Variants of a nanobody against a fumarylacetoacetase-like protein

The target, a fumarylacetoacetase-like C-terminal domain-containing protein: MLQRPSKIVCVGRNYAAHAAELNNPIPSEPLLFIKPPSSWAVLPKIAIPTQQGACHHELEIAVRIAQPLRRATLREAREAIDAAALALDLTLRDVQDKLKQQGQPWERAKAFDGACVMAPWMEFSNLDVQLEQVQQSTFVLRRNGVEQQRGDARQMLMPIAELVAHISHVFSLEAGDVILTGTPAGVGPLTPRDMLELEWQIGSHSEKWSGQVIKND

The starting nanobody (VHH): QVQLVESGGGVVQPGRSLRLSCAASGFPFYFFAMGWYRQAPGKQRELVASIIIFINETNYADSVKGRFTISRDNSKNTMYLQMNSLKPEDTAVYYCARSARPGSSLTEDDAYWGQGTQVTVSS

Predicted complex (target, then binder):
């Protein structure tokens, strides 16, 4: 059984093409928000609220923090990352759009039950090599057999280790905490009974996981 | 459209101070590593100091440790080099440099460069 993190720290607009598709400017600093432990979920169930407008998929690379970090150097941040996985940063898009227009916090759009859906962790045995492989990886979301998102981690505005170091200067990170590193272009709505496939190409290896969208009302 | 504009160079006596500024525009300043290089006549360009903007992590060449301080002001998109206790050996053209991509290390081979500012330390 996976242990729930004390917090899930997320970054918005870490891919330029995604910012552009939603008509968002690239921010002057990383746009951070938090999902609580109650948002934590695992494949194969992808549970979405159906009574609050469109719920969008956001395919992301997630990383796990192995030890406490506060105001970390870049080296300390690298050494603390011991696992990576694909994840869905589920978003109530219509709710988020309204909150953005009103200048309000995003918790109602981002922090609902089941809003962070995890594929299995890839545990690092060689931290430097495997983190670098993740940083050069590509990843794909298919919905009912049709490609929706395709990410290339080399296109992150702030790469993984740098993002973790930065976050540790904003929030203390605890062992087991999770960082979602941003989503590429191609976000879109989910409907109950949709079949999702997450695919991750790391070096010469490819892994796939599947899940089905269900109601969470 | 990346612009790095150095200022603050000049002629000073040994033991005095100068403060160099590098005003940056055309890129999201916060996401980069930046630094100061210098080149004396007939010598190779060398790194003087570097800074990772978003975590304020600094590094210095041994020849300037304790005398020079690199800093930045995110609200002004400006990097600085405070140069104290200047020596004749510090005479060089000083260049502002930015890393090639967001989040990458600053390296001489793959940097964006300013035009340089002359620092001359002489009696």
């Amino acid at each position: 059984m996976l242990q729930r993190p004390s917090k899930i720290v997320c970054v918005g607009r870490n891919y330029a093409a995604h910012a552009a598709e939603l008509n968002n400017p690239i921010p002057s600093e990383p746009l951070l928000f938090i999902k609580p432990p109650s948002s934590w979920a695992v494949l194969p169930k992808i549970a979405i609220p159906t009574q609050q407008g469109a719920c969008h998929h956001e395919l992301e690379i997630a990383v796990r923090i192995a030890q406490p970090l506060r105001r970390a150097t870049l080296r300390e941040a690298r050494e603390a990352i011991d696992a990576a996985a694909l994840a869905l940063d589920l978003t109530l898009r219509d709710v988020q759009d309204k909150l953005k227009q009103q200048g309000q916090p995003w918790e109602r759009a981002k922090a609902f039950d089941g809003a962070c859906v995890m594929a299995p962790w890839m545990e690092f045995s060689n931290l430097d090599v495997q983190l670098e492989q993740v940083q050069q990886s590509t990843f794909v979301l298919r919905r009912n057999g049709v490609e929706q998102q395709r990410g290339d981690a080399r296109q992150m505005l702030m790469p993984i280790a740098e993002l973790v170091a930065h976050i540790s200067h904003v929030f203390s990170l605890e062992a087991g905490d999770v960082i979602l590193t941003g989503t590429p272009a191609g976000v879109g709505p989910l409907t109950p009974r949709d079949m999702l496939e997450l695919e991750w190409q790391i070096g010469s290896h490819s892994e796939k996981w599947s899940g089905q969208v269900i109601k969470n009302d | 459209q990346v612009q790095l504009v150095e200022s603050g160079g000049g002629v000073v006596q040994p033991g005095r101070s100068l403060r160099l500024s590098c005003a940056a525009s055309g890129f999201p300043f916060y996401f980069f590593a930046m630094g100061w290089y210098r080149q004396a006549p007939g010598k190779q360009r060398e790194l003087v100091a570097s800074i990772i903007i978003f975590i304020n992590e600094t590094n210095y060449a041994d020849s300037v440790k304790g005398r020079f301080t690199i800093s930045r002001d995110n609200s002004k998109n400006t990097m600085y080099l405070q140069m104290n206790s200047l020596k004749p050996e510090d005479t060089a053209v000083y260049y502002c440099a930015r890393s090639a991509r967001p989040g990458s290390s600053l390296t001489e081979d793959d940097a964006y460069w300013g035009q340089g500012t002359q620092v001359t330390v002489s009696s």

The site combined target loop residues (P27 to P30, A72, T73 and L157 to P159) with helical ones (L74, E162, A165, H166 and H169). The nanobody met it with Y30 and F31 in CDR1, F54, I55 and E57 in CDR2, and P102 in CDR3. Numbering runs sequentially along each chain and follows no antibody scheme.

Every structure and binding verdict here was computed, not measured. Each mutant was built on the running best, initially the starting nanobody, and compared with it.

1. E57Y replaced a CDR2 glutamate that lay against target T73 and hydrogen-bonded to the backbone of L74. Predicted binding was reduced. No reliable pose emerged, but a bulky tyrosine probably could not reproduce the carboxylate's bond to the backbone.

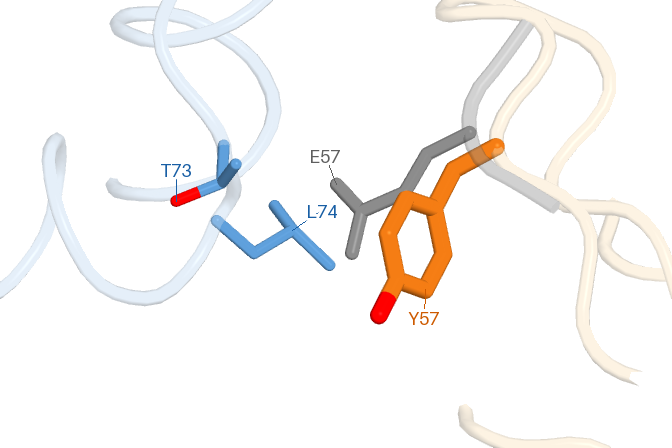
E57Y beside target T73 and L74, with the old side chain in gray, the new one in orange and target residues in blue. Throughout, dashed lines are the polar contacts of just the one model drawn; only those that persist from model to model count as bonds in the text.

2. Y30F removed the hydroxyl from a CDR1 tyrosine that touched target E29, P30, M158 and H166 and hydrogen-bonded to that histidine. Predicted binding was essentially unchanged, so Y30 stayed. Phenylalanine kept the same neighbours without the bond, suggesting that the ring did most of the work.

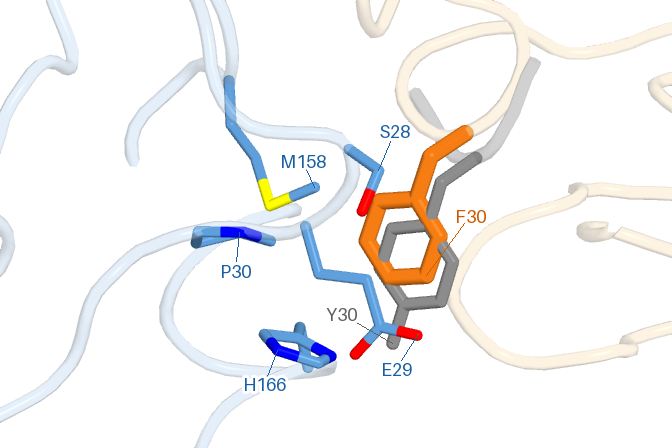
Y30F with target E29, P30, M158 and H166.

3. G103I put a branched side chain on a CDR3 glycine that only grazed target L157, P159 and E162. The swap was expected to hurt. The complex could not be modelled with confidence; isoleucine may have needed more room than the loop had.

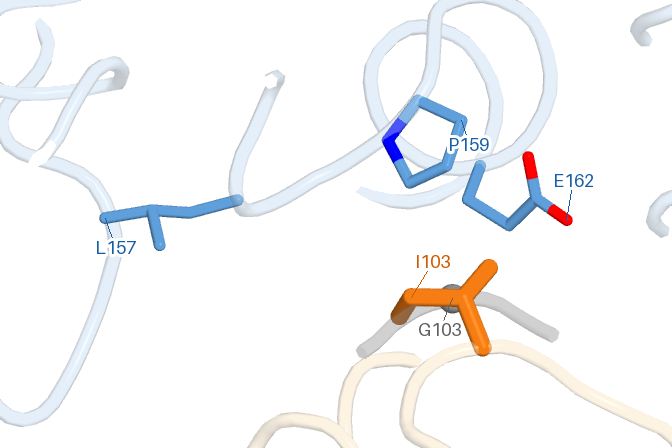
G103I near target L157, P159 and E162.

4. F54R exchanged a CDR2 ring resting on target M158, E162 and H166 for a positive charge. This mutant was predicted to bind more weakly, and its placement was uncertain. Arginine could in principle pair with E162, but losing the flat, nonpolar face against M158 probably mattered more.

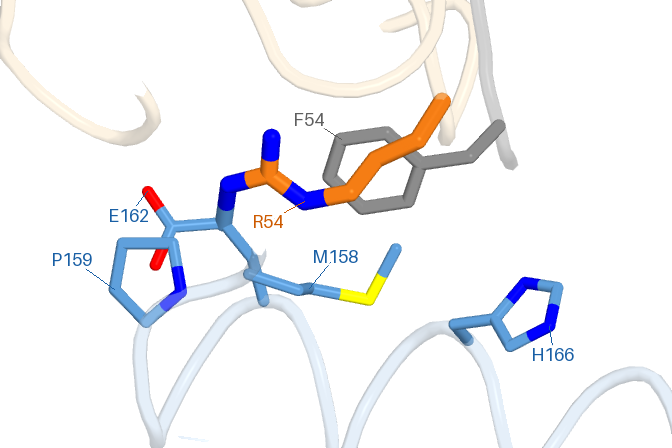
F54R among target M158, P159, E162 and H166.

5. F54Y added a hydroxyl to the same ring, beside target M158, E162 and H166. The modelled interface deteriorated, leaving no dependable contacts to inspect. Perhaps the ring's tip had neither the space nor a partner for a polar group.

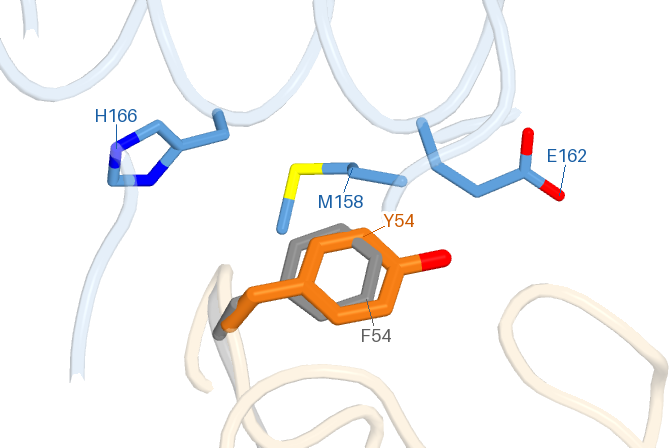
F54Y alongside target M158, E162 and H166.

6. G103K introduced lysine where the CDR3 glycine brushed target L157, P159 and E162. Predicted binding fell, and no clear binding mode was found. Any attraction to E162 apparently failed to repay the added bulk or the loss of glycine's flexibility.

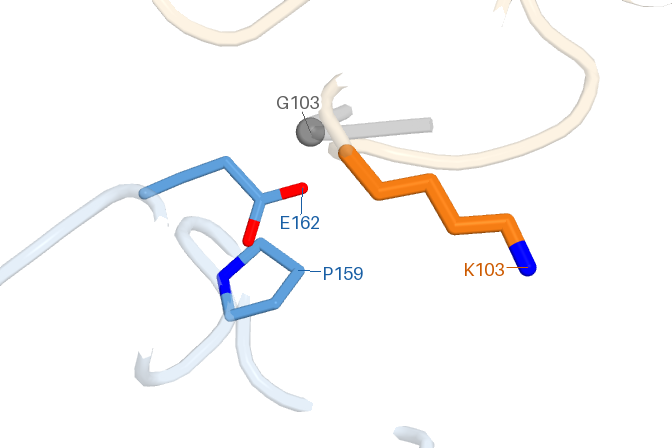
G103K near target P159 and E162.

7. Y30W enlarged the CDR1 ring that sat against target E29, P30, M158 and H166. Weaker binding was predicted. Without a trustworthy pose the cause was unclear, though the indole may have been too wide for that space.

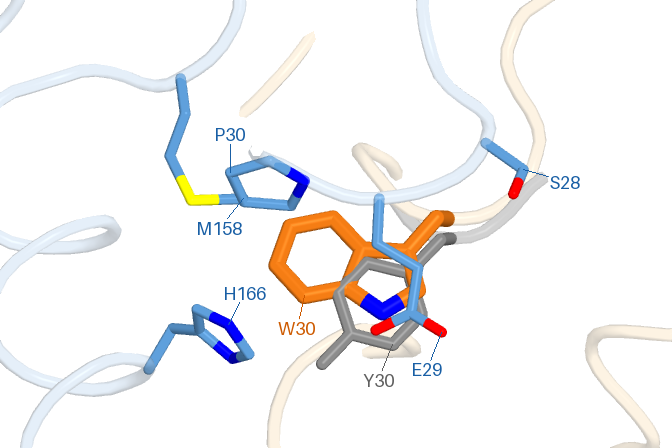
Y30W beside target E29, P30, M158 and H166.

8. Y30H put a smaller, more polar ring in place of the tyrosine contacting target E29, P30, M158 and H166. It was expected to hurt binding and gave no convincing complex. Histidine plausibly offered too little nonpolar surface to the target's proline and methionine.

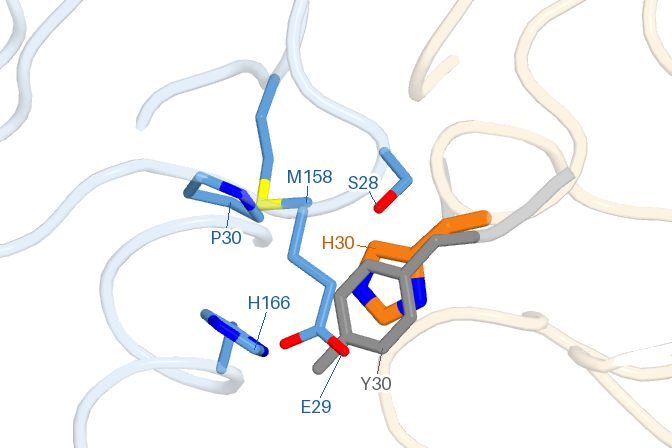
Y30H among target E29, P30, M158 and H166.

9. Y30L traded that tyrosine, with its packing around target P30 and M158 and its bond to H166, for an aliphatic side chain. Predicted binding was reduced, and the pose was unresolved. Hydrophobicity alone seemed insufficient, as branched leucine lacks a ring's reach and flat face.

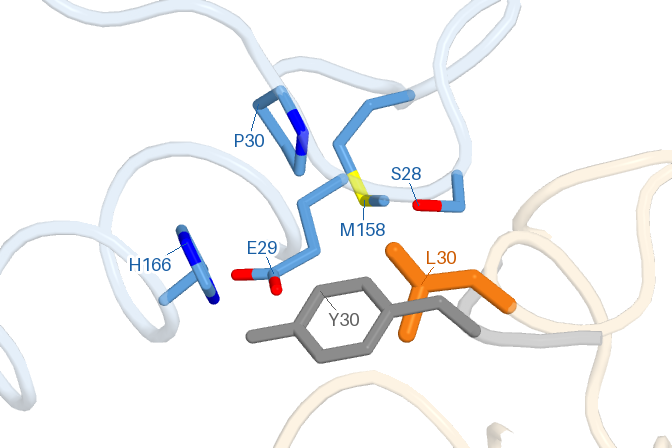
Y30L with target E29, P30, M158 and H166.

10. F31Y added a hydroxyl to the neighbouring CDR1 phenylalanine, which touched target E29, P30, L157 and M158. The mutant was predicted to bind far more tightly and became the running best. Y31 still lay against target P30, L157 and M158, and now hydrogen-bonded to the backbone of P27. That bond likely anchored CDR1 to the target loop while preserving most of the ring's packing.

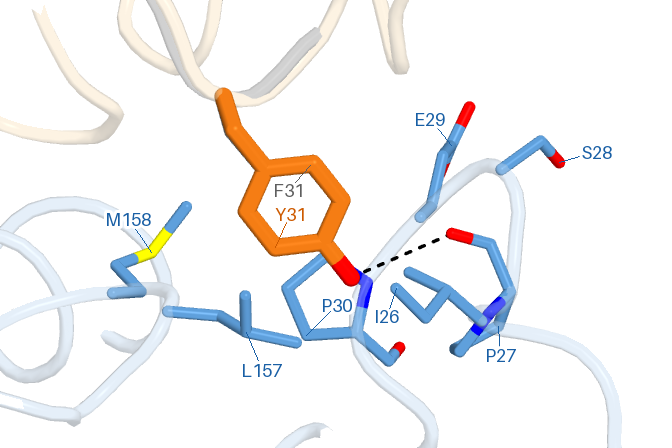
F31Y with target P27, E29, P30, L157 and M158.

11. G103K, now on the F31Y background, replaced the glycine that skimmed target L157, P159 and E162. Predicted binding was reduced. K103 made only glancing contact with E162, while binder F54 gained contact with target H166, and binder S104 met target L74 and bonded through its backbone to E162. These gains did not explain the decline, which may have reflected strain in CDR3.

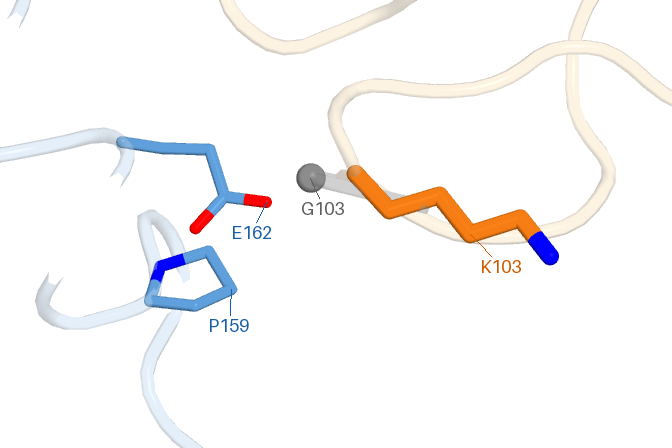
G103K on the F31Y background, beside target P159 and E162.

12. G103L placed leucine at the same glycine, just within reach of target L157, P159 and E162. The modelled interface deteriorated sharply, with no credible pose. Since isoleucine and lysine had also fared poorly, the position probably depended on glycine's small size or backbone freedom.

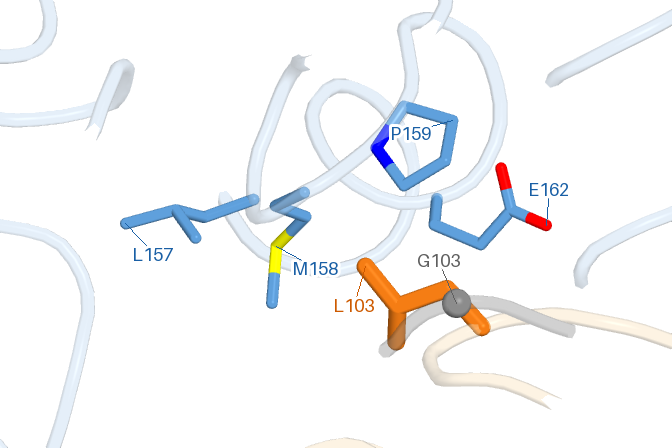
G103L near target L157, M158, P159 and E162.

13. I55H changed a CDR2 isoleucine that leaned on target A165 and H169. Binding was predicted to be much weaker. The histidine could not be placed reliably, but a polar ring was presumably a poor substitute for compact, nonpolar packing against the helix.

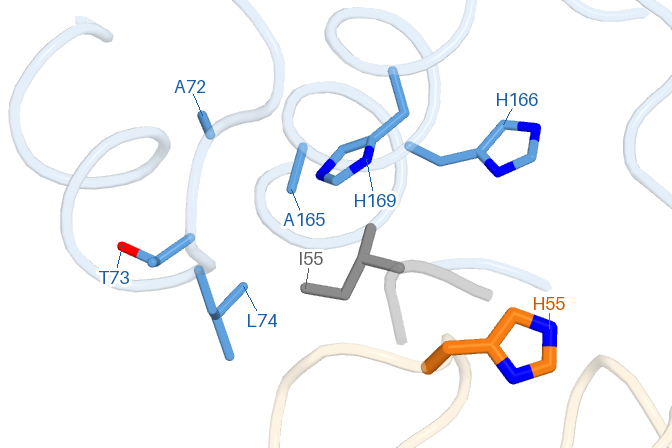
I55H among target T73, L74, A165, H166 and H169.

14. Y30L, this time next to binder Y31, removed the ring touching target E29, P30, M158 and H166. Predicted binding dropped steeply, and the complex had no well-defined arrangement. The new bond from Y31 apparently could not make up for losing the adjacent aromatic.

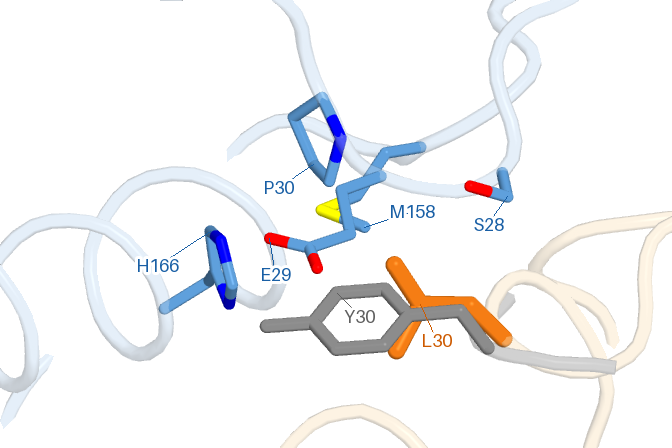
Y30L on the F31Y background, with target E29, P30, M158 and H166.

15. E57M substituted methionine for the glutamate that contacted target T73 and bonded to the L74 backbone. The swap was expected to hurt badly and yielded no dependable model. Methionine has similar reach but is a poor hydrogen-bond acceptor, so this result, like E57Y, pointed to the carboxylate as the useful feature.

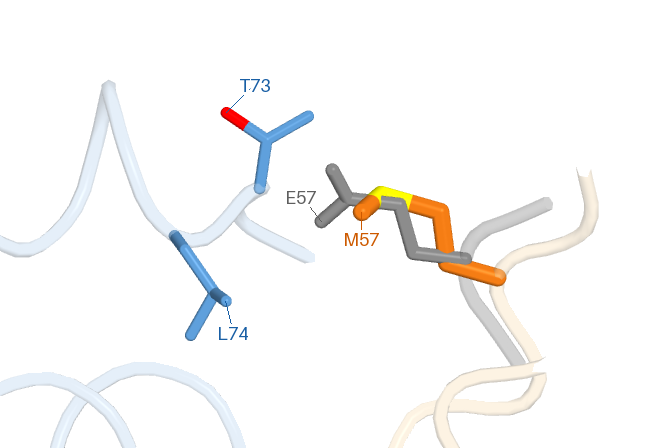
E57M beside target T73 and L74.

16. I52L shifted the branch point of a CDR2 side chain resting against target L74. The modelled interface improved, making F31Y/I52L the running best. L52 still touched L74, and binder I55 picked up contact with target T73. The altered shape may have let CDR2 settle more closely on this patch.

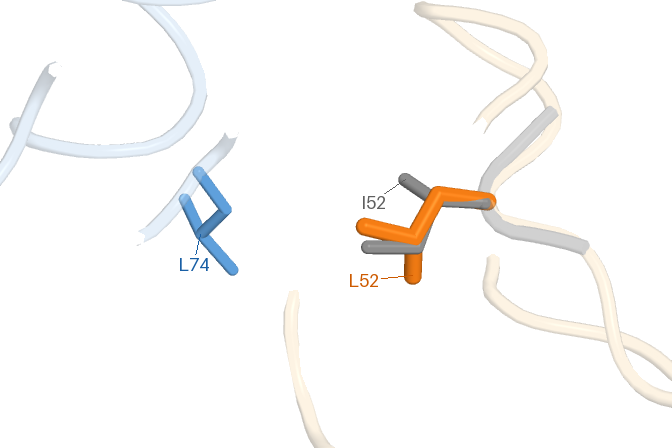
I52L next to target L74.

17. Y30F, on the F31Y/I52L background, took the hydroxyl off the tyrosine that met target E29, P30 and M158 and bonded to H166. Predicted binding was improved, and the swap was kept. F30 retained the packing without the bond, while binder P102 lost its contact with target L157. The contacts did not explain why a previously neutral swap now helped; the intervening swaps may have subtly changed how the ring sat.

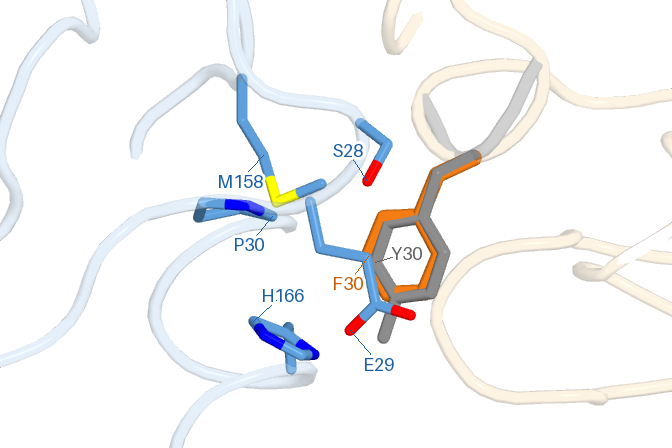
Y30F on the F31Y/I52L background, with target E29, P30, M158 and H166.

The best design overall was Y30F/F31Y/I52L, which had a confidently modelled interface and was predicted to bind far more tightly than the start.

Its sequence: QVQLVESGGGVVQPGRSLRLSCAASGFPFFYFAMGWYRQAPGKQRELVASILIFINETNYADSVKGRFTISRDNSKNTMYLQMNSLKPEDTAVYYCARSARPGSSLTEDDAYWGQGTQVTVSS

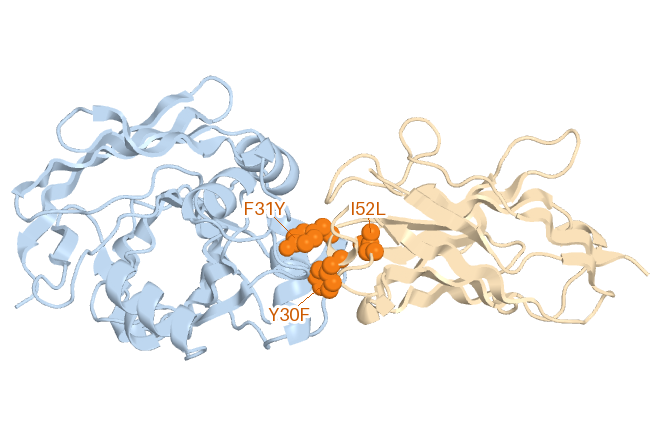
The whole final complex, with the target in pale blue, the nanobody in pale orange and the Y30F/F31Y/I52L side chains as orange spheres.

For this target, the predictions favored an interface carried by CDR1 and CDR2. In CDR1 they favored a six-membered aromatic ring at binder position 30, against target P30 and M158, with phenylalanine ahead in the final background. Tyrosine at 31, reaching the backbone of target P27, gave the largest predicted gain. In CDR2 they favored leucine at 52 against target L74, phenylalanine at 54 against M158 and E162, nonpolar isoleucine at 55 against A165 and H169, and glutamate at 57 to bond with the L74 backbone. In CDR3, glycine at 103 was preferred despite its minimal contact.

The changes to avoid, by the same predictions, were tryptophan, histidine or leucine at binder position 30, a charge or hydroxyl at 54, a polar ring at 55, loss of the carboxylate at 57, and a bulky side chain at 103.